Client: The target is Prostate and testis expressed 1 from Chiroptera, and the binder is a 78-residue minibinder. I want to understand what makes a design better here, one change at a time.

Target sequence: MDRSLLRGLPVLFCCFRVLSGSFLDREYADSVQCTMCHIKFPGQKCTKGRGICFATTEEACTVGTIVKSDGTPWLTFMGCLKNCANVNNIKWSIYFVNFQCCRSHHFCNEQI

Starting design: NELEEFEKEAPYYNEQEKLFLYIMIAVAEELKSPKLRRLLIEDSKEVMKEARRKNLSALEILRESNKVKDKYHELEAQ

This is the structural model for those sequences.
């Protein structure tokens, strides 16, 4: 009886290594696709850096806006940011900067 | 112009660095002096090198970039 249990341990260990390999593949495949645009002016298509980036587990999709002191939108940016954290109305000299982070789905940062 | 010159170097920067450098190029265009524009951009590149070496967060990069922007706005105001 105990011999069957001991034989199960090596098989379980082998399955664990296979799952670990698949887990590593799944972790890499868990990258989130993000809209990338380095510069976008209001009412225009992306001016520079249009594309797609892949956010790793340490990254998130971002969409950010920079507004002038009078509240006028100045530019929008989108991409992948490492250790992304939401930023609301950070004063940046004569500008205010906002950016938001998401990983909920592919292209979650695309502005509508 | 500064944007065209930067495009030649862009492949040597990662996507996050390019994001912030394009923002700083747009900031540099607010300056009247072409010399100060170029210097602002060069200092911004140094911020990105430091950020890579020290693994700075996006918020830390924004704060360091603000110091560069303030420096050159102050210089132009003189």
């Amino acid at each position: 009886m105990d011999r069957s249990l001991l034989r199960g341990l090596p098989v379980l260990f082998c399955c664990f290594r296979v799952l670990s390999g698949s887990f590593l593949d799944r972790e890499y495949a868990d990258s989130v696709q993000c809209t990338m645009c380095h510069i976008k002016f209001p009412g225009q298509k992306c001016t520079k850096g249009r594309g797609i980036c892949f956010a790793t587990t340490e990254e998130a999709c971002t969409v950010g806006t920079i507004v002038k002191s009078d509240g006028t939108p100045w530019l929008t940016f989108m991409g992948c940011l490492k250790n992304c954290a939401n930023v609301n109305n950070i004063k940046w000299s004569i500008y205010f900067v906002n950016f938001q982070c998401c990983r909920s789905h592919h292209f979650c940062n695309e502005q509508i | 112009n500064e944007l065209e010159e930067f495009e030649k170097e862009a492949p040597y920067y990662n996507e996050q660095e390019k994001l912030f450098l394009y923002i700083m190029i747009a900031v540099a265009e607010e300056l009247k002096s072409p010399k100060l524009r170029r210097l602002l951009i060069e200092d911004s590149k140094e911020v990105m090198k430091e950020a890579r070496r020290k693994n700075l967060s996006a918020l830390e990069i924004l704060r360091e970039s603000n110091k560069v922007k303030d420096k050159y706005h102050e210089l132009e105001a003189q």

How does the starting design sit?

Consultant: Mostly through two helices. On helix 2, the binder's Glu15, Lys18, Leu19 and Tyr22 gather around the target's His38, while Ile23, Met24, Ala26 and Val27 run along the target's Phe77, Trp74 and Trp92. On helix 4, the binder's Leu62, Asn66, Lys69 and Asp70 cover the target's Trp92 and Ser93. Helix 1 adds Leu3 and Glu7, both at the target's Lys48. Every structure and every binding outcome we discuss is a computed prediction; none of it has been measured.

Client: Take E15T/Y22V first. What do those two residues do in the starting design?

Consultant: Both are on helix 2. Glu15 hydrogen-bonds to the target's His38 and packs against its Met36; Tyr22 lies on the target's His38, Ile39 and Lys48. Predicted binding is far weaker for the mutant, so the starting design stays the incumbent. Neither new residue is placed with confidence. Both replacements are smaller, which probably leaves the His38 region poorly filled, but the pair can't be separated.

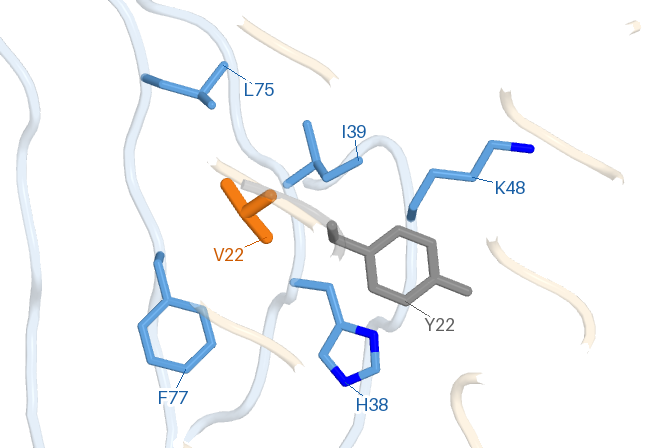
Y22V, with the old side chain in gray, the new one in orange and the target's His38, Ile39, Lys48, Leu75 and Phe77 in blue. Throughout, dashed lines are the polar contacts of just the one model drawn; the text follows the consensus of the predictions, so the two can differ.

Client: What about V27L, further along helix 2?

Consultant: Val27 sits between the target's Trp74 and Trp92. Predicted binding is about the same, and the incumbent is kept. Leu27 holds both tryptophans and also reaches the target's Tyr95, while the binder's Leu62 picks up the target's Ile90. One greasy side chain replaces another, which probably explains the small effect.

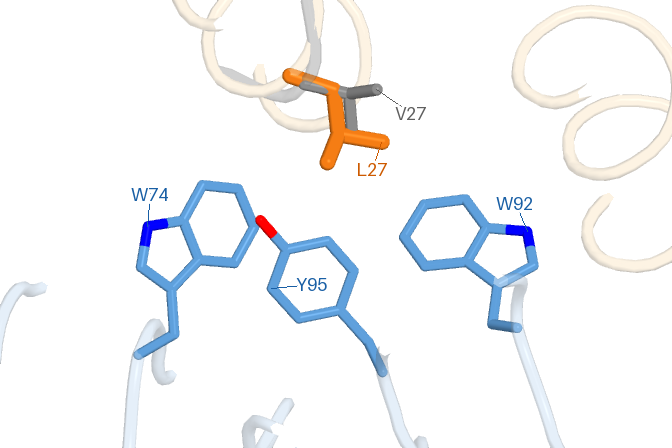
V27L beside the target's Trp74, Trp92 and Tyr95.

Client: Next is E7K/Y22F. One substitution reverses a charge, and the other only removes a hydroxyl.

Consultant: Glu7, on helix 1, forms a salt bridge with the target's Lys48. Tyr22 packs on that same lysine and on the target's His38 and Ile39. The mutant's predicted binding is weaker, and the incumbent stands. Neither new side chain has a reliable position. A likely factor is Lys7 bringing positive charge towards a target lysine, though the share owed to Phe22 is unknown.

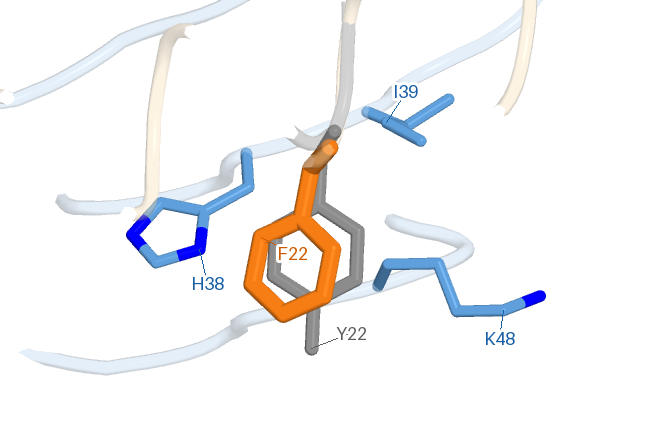
Y22F near the target's His38, Ile39 and Lys48.

Client: E15L changes Glu15 alone. Does a greasy side chain suit that spot?

Consultant: Glu15 has two roles there, a hydrogen bond to the target's His38 and packing on the target's Met36. With leucine, predicted binding is far weaker, and the incumbent remains. The model finds no dependable pose for Leu15. Leucine could still pack, but it can't hydrogen-bond through its side chain, so the lost polar contact with His38 is the probable cost.

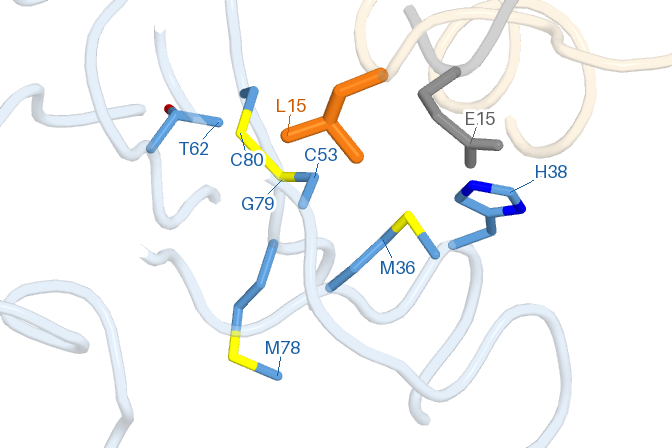
E15L, laid onto the earlier design's pose, with the target's Met36, His38, Cys53, Thr62, Met78, Gly79 and Cys80.

Client: Over on helix 4, N66S shortens a polar side chain.

Consultant: Asn66 packs on the target's Trp92, and its side chain hydrogen-bonds to the backbone of the target's Ser93. Predicted binding is stronger with serine, and this mutant becomes the incumbent. Ser66 keeps Trp92 but not the hydrogen bond. Elsewhere, the binder's Glu30 gains packing and a hydrogen bond at the target's Trp74, and Leu62 reaches the target's Phe99, while Leu3 lets go of Lys48. The contacts at position 66 itself don't explain the gain; the changes further away may contribute.

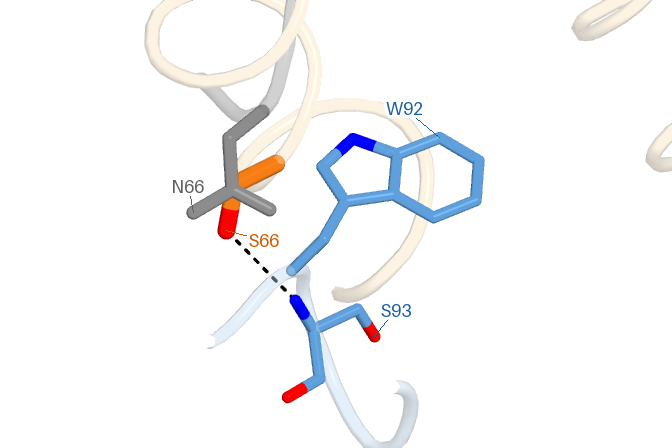
N66S at the target's Trp92 and Ser93.

Client: Now E7R/E30L, starting from that new incumbent.

Consultant: Glu7 still has its salt bridge with the target's Lys48. Glu30, at the far end of helix 2, hydrogen-bonds to the target's Trp74 and Tyr95 and packs on Trp74. Predicted binding is weaker, so the incumbent is unchanged. Arg7 now places like charge near Lys48, and Leu30 packs on Trp74 and Tyr95 without the hydrogen bonds. Either loss of polar or charged contact could be responsible.

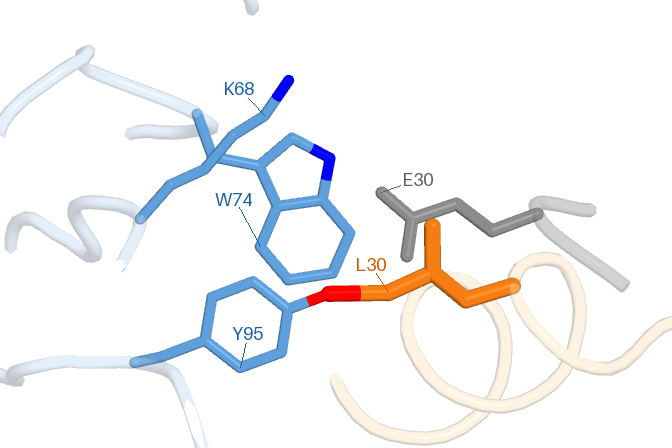
E30L with the target's Lys68, Trp74 and Tyr95.

Client: E15W/S57E returns to position 15, this time with a large aromatic, and adds a charge in a loop.

Consultant: In the incumbent, Glu15 hydrogen-bonds to the target's His38, and Ser57 makes only marginal contact with the target's Lys82. The mutant's predicted binding is far weaker, and it's set aside. Neither new residue settles into a trustworthy position. Tryptophan brings bulk and gives up glutamate's charge, a plausible cause, although S57E isn't tested separately.

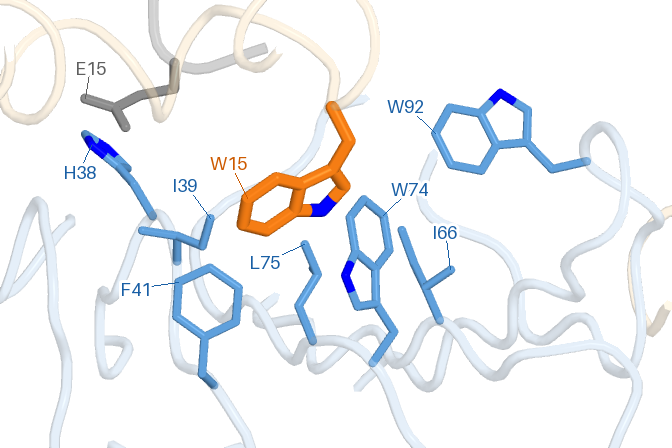
E15W, laid onto the earlier design's pose, with the target's His38, Ile39, Phe41, Ile66, Trp74, Leu75 and Trp92.

Client: What happens with L19E, in the middle of the helix 2 contact?

Consultant: Leu19 packs on the target's Phe77 and Leu81. Predicted binding is weaker with glutamate there, and the incumbent holds. Glu19 does gain a hydrogen bond to the target's His38 and still touches Phe77, but Leu81 is lost. A charge against a greasy patch is the likely price, one the new hydrogen bond doesn't appear to cover.

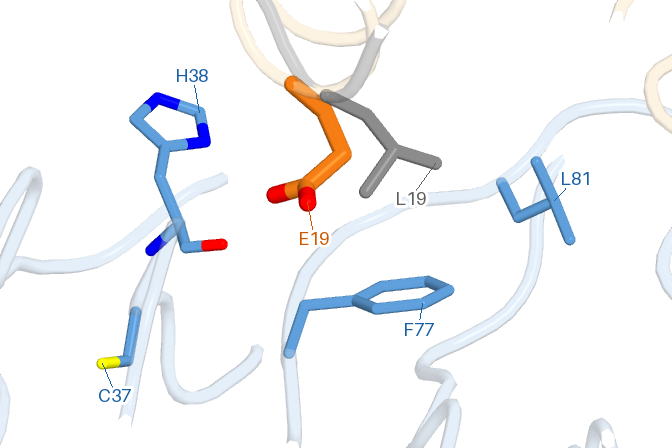
L19E with the target's Cys37, His38, Phe77 and Leu81.

Client: L59I looks like a quiet swap on helix 4.

Consultant: Leu59 is at the margin, with only faint contact to the target's Val87, Ile90 and Phe99. Predicted binding comes out about the same, and the incumbent is retained. Ile59 packs on Ile90. The two side chains are alike in size and greasiness, which fits so small an effect.

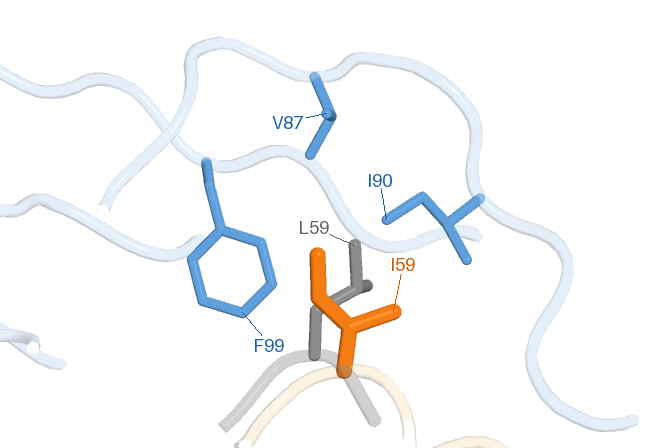
L59I near the target's Val87, Ile90 and Phe99.

Client: E30D keeps the charge at position 30 but shortens the side chain. Is charge enough?

Consultant: Glu30 hydrogen-bonds to the target's Trp74 and Tyr95 and packs on Trp74. The aspartate mutant has weaker predicted binding and doesn't displace the incumbent. Asp30 keeps only the Tyr95 hydrogen bond, and hydrogen bonds from the binder's Leu62 and Asp70 disappear on helix 4. The shorter side chain probably can't serve both aromatic residues.

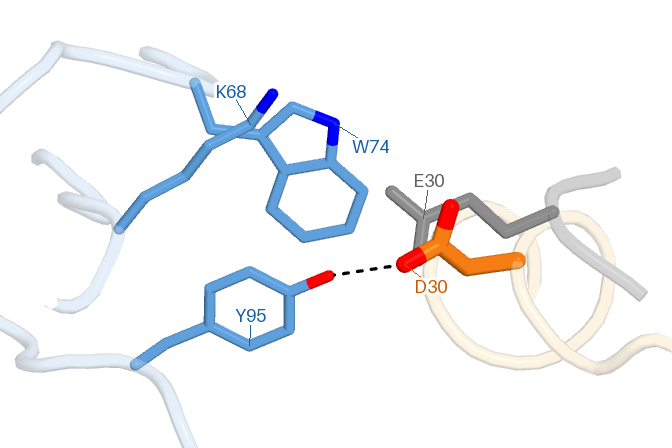
E30D with the target's Lys68, Trp74 and Tyr95.

Client: And A26N/A58G?

Consultant: Ala26, on helix 2, packs on the target's Trp74; Ala58, on helix 4, packs on the target's Leu81. Predicted binding is weaker for the pair, and the incumbent stays. Asn26 still packs on Trp74, and Gly58 makes a backbone-to-backbone hydrogen bond with the target's Lys82, but Glu30 loses its contacts with Trp74. The polar Asn26 may disturb that neighborhood; the data don't separate it from Gly58.

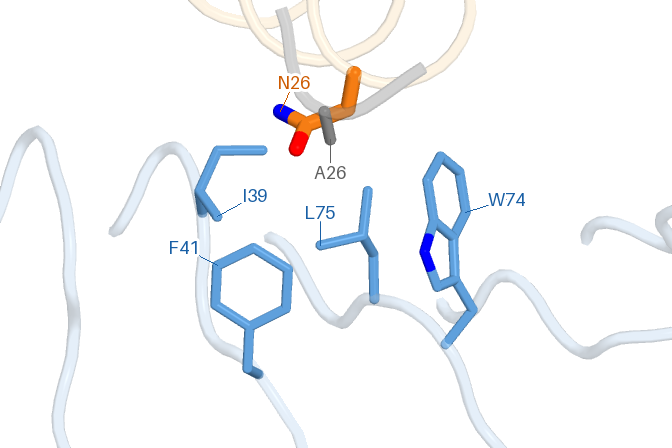
A26N with the target's Ile39, Phe41, Trp74 and Leu75.

Client: E30N/S65K removes one charge and adds another.

Consultant: Glu30 has its contacts with the target's Trp74 and Tyr95, and Ser65, on helix 4, hydrogen-bonds to the target's Trp92. This mutant is predicted to bind more weakly, leaving the incumbent in place. The whole pose shifts: Asn30 packs on the target's Phe41 and Trp74, Lys65 has no stable partner, and Glu15 loses its hydrogen bond to His38. Loss of Glu30's charge may matter, but with two substitutions and a moved binder, the cause stays open.

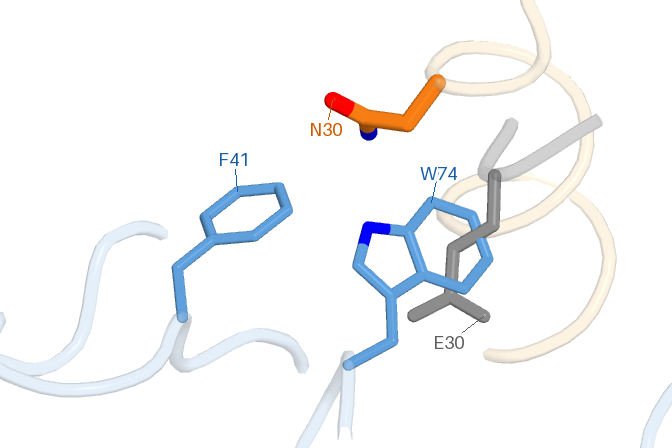
E30N, with the old binder laid onto the new pose, beside the target's Phe41 and Trp74.

Client: L62D puts a charge in the center of helix 4.

Consultant: Leu62 packs on the target's Trp92 and Phe99, and its backbone hydrogen-bonds to Trp92. With aspartate, predicted binding is far weaker, and the incumbent stands. No pose for Asp62 is convincing. Placing a charged side chain against two aromatic ones is the likely fault.

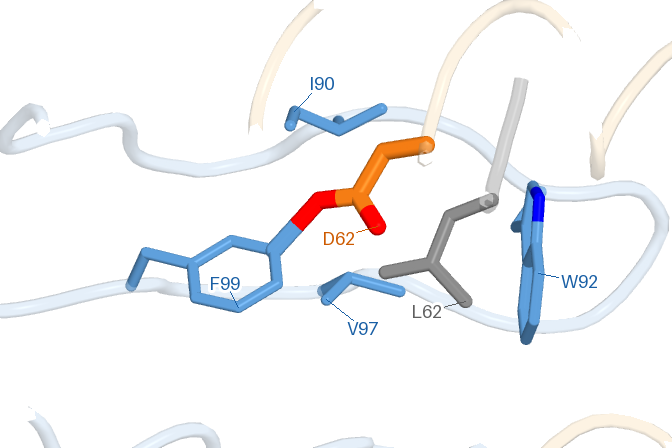
L62D with the target's Ile90, Trp92, Val97 and Phe99.

Client: How about K18R/S66K? Position 66 has already changed once.

Consultant: Lys18 packs on the target's His38, and Ser66 packs on the target's Trp92. Predicted binding is about the same, so the incumbent carries on. Arg18 and Lys66 keep those same partners, which probably accounts for the even result. Some neighboring contacts are traded: Leu19 gains His38, while Leu62 loses Phe99.

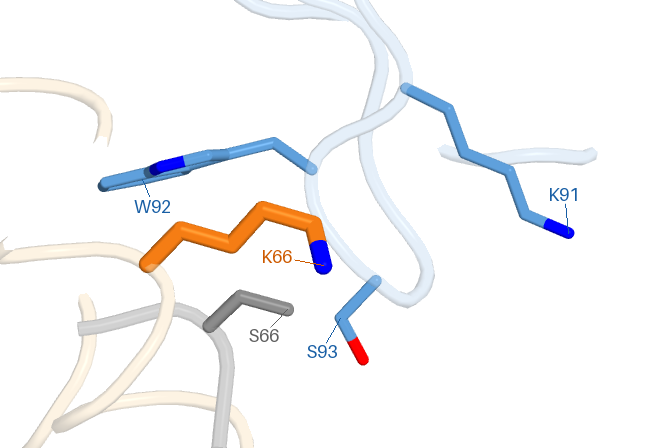
S66K with the target's Lys91, Trp92 and Ser93.

Client: E7Q/A58T is milder than the earlier changes at position 7, since glutamine is neutral.

Consultant: Glu7 packs on the target's Lys48 and forms a salt bridge with it; Ala58 packs on the target's Leu81. Predicted binding is weaker, and the incumbent is kept. Gln7 still touches Lys48 without the salt bridge, and Thr58 moves its packing from Leu81 to the target's Phe99. The missing charge pair may contribute, but Thr58 could equally be involved.

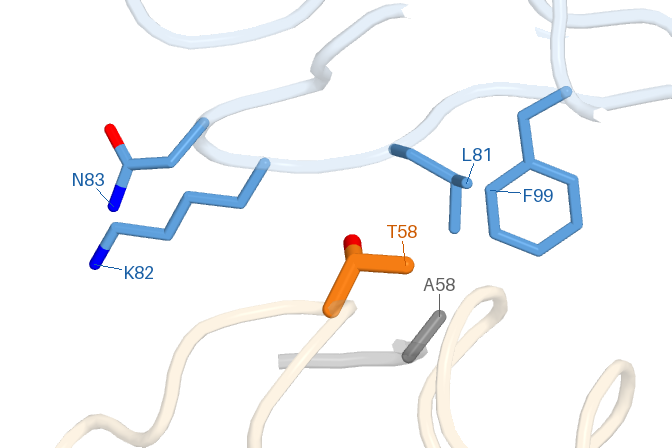
A58T with the target's Leu81, Lys82, Asn83 and Phe99.

Client: E30I tests a greasy side chain at position 30 by itself.

Consultant: Glu30 is the residue hydrogen-bonded to the target's Trp74 and Tyr95. Isoleucine makes predicted binding far weaker, and the incumbent remains. Ile30 has no credible placement. Its side chain can't replace those hydrogen bonds, the probable reason for the loss.

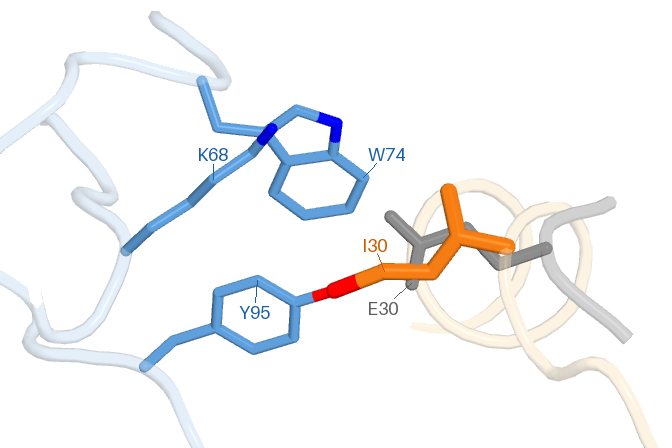
E30I with the target's Lys68, Trp74 and Tyr95.

Client: L19M keeps position 19 greasy but makes it more flexible.

Consultant: Leu19 packs on the target's Phe77 and Leu81. Predicted binding is stronger with methionine, and this mutant takes over as the incumbent. Met19 keeps both partners and adds the target's His38, and Glu15 regains Met36, though Glu30 drops its hydrogen bond to Trp74. A longer, uncharged side chain probably covers more of this patch.

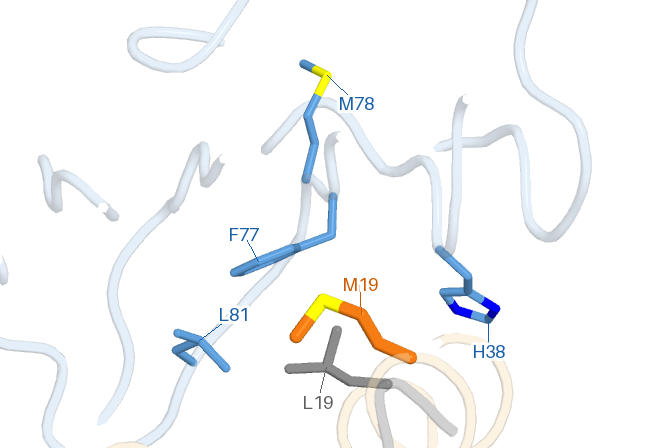
L19M with the target's His38, Phe77, Met78 and Leu81.

Client: Y22K/K69I swaps an aromatic for a lysine on helix 2, and a lysine for a greasy residue on helix 4.

Consultant: Tyr22 packs on the target's His38, Ile39 and Lys48. Lys69 packs on the target's Trp92, Ser93 and Tyr95 and hydrogen-bonds to Ser93. Predicted binding is far stronger, and the mutant becomes the incumbent. Lys22 packs on His38 and hydrogen-bonds to it; Ile69 keeps all three packing partners. Glu30 gains a salt bridge with the target's Lys68, while Glu7 loses the one with Lys48. Greasy Ile69 plausibly suits the aromatic residues, but the credit can't be divided between the two substitutions.

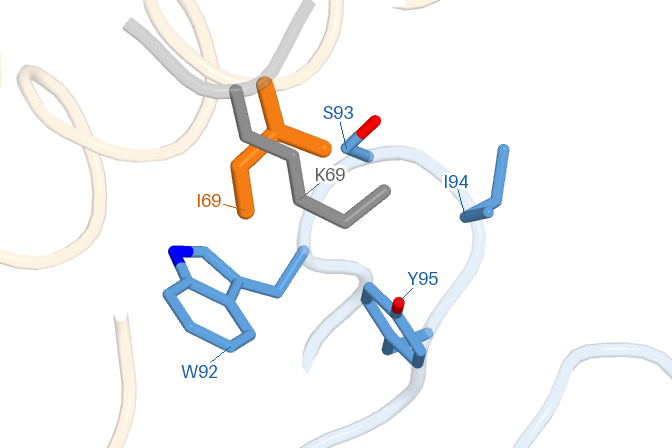
K69I with the target's Trp92, Ser93, Ile94 and Tyr95.

Client: And S65M on helix 4?

Consultant: Ser65 packs on the target's Trp92 and hydrogen-bonds to it. Predicted binding is about the same, and the incumbent stays. Met65 keeps the packing but not the hydrogen bond. Added greasy surface may offset the lost polar contact.

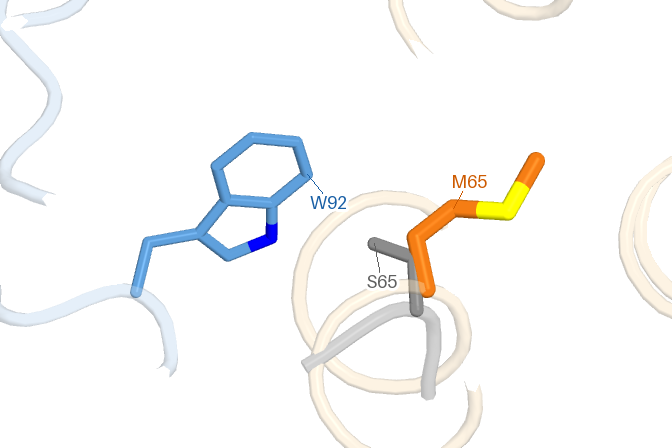
S65M at the target's Trp92.

Client: Which design stands at the end, and how does it differ from the start?

Consultant: The Y22K/K69I mutant, which also carries N66S and L19M. Its predicted binding is far stronger than the starting design's, and its modelled interface is confident.

Final design: NELEEFEKEAPYYNEQEKMFLKIMIAVAEELKSPKLRRLLIEDSKEVMKEARRKNLSALEILRESSKVIDKYHELEAQ

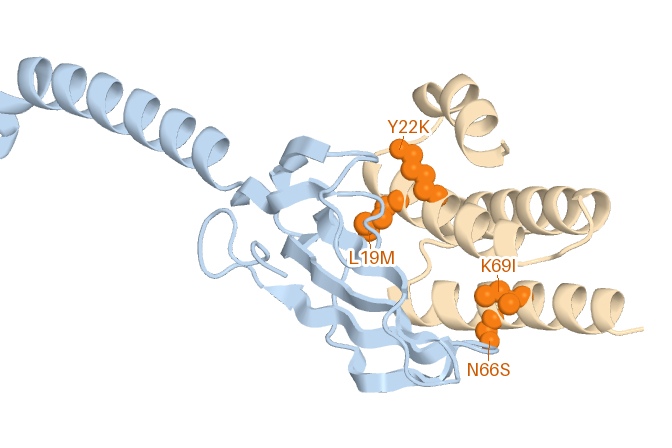
The whole final complex, with the target in pale blue, the binder in pale orange and the side chains that differ from the start as orange spheres.

Client: So what does this target want from a binder?

Consultant: The predictions favor an acid near each end of helix 2. Glutamate at 15 meets the target's His38, and threonine, leucine and tryptophan all do far worse there, two of them alongside other changes. Glutamate at 30 serves Trp74, Tyr95 and, in the final design, Lys68; shorter aspartate and greasy isoleucine each fail to match it alone.

Between them, the predictions favor greasy side chains: methionine at 19 over leucine, with glutamate worse, and valine or leucine at 27. Position 62 should stay greasy against Trp92. Position 69 seems to welcome isoleucine, and 22 a lysine that can reach His38, but those two arrive together, so each keeps some doubt. Position 66 favors serine over asparagine and seems to tolerate lysine.

Avoid a charge at 19 or 62, and be wary of positive charge at 7, near the target's Lys48. That last warning rests on paired substitutions, and the final design does without the Glu7 salt bridge.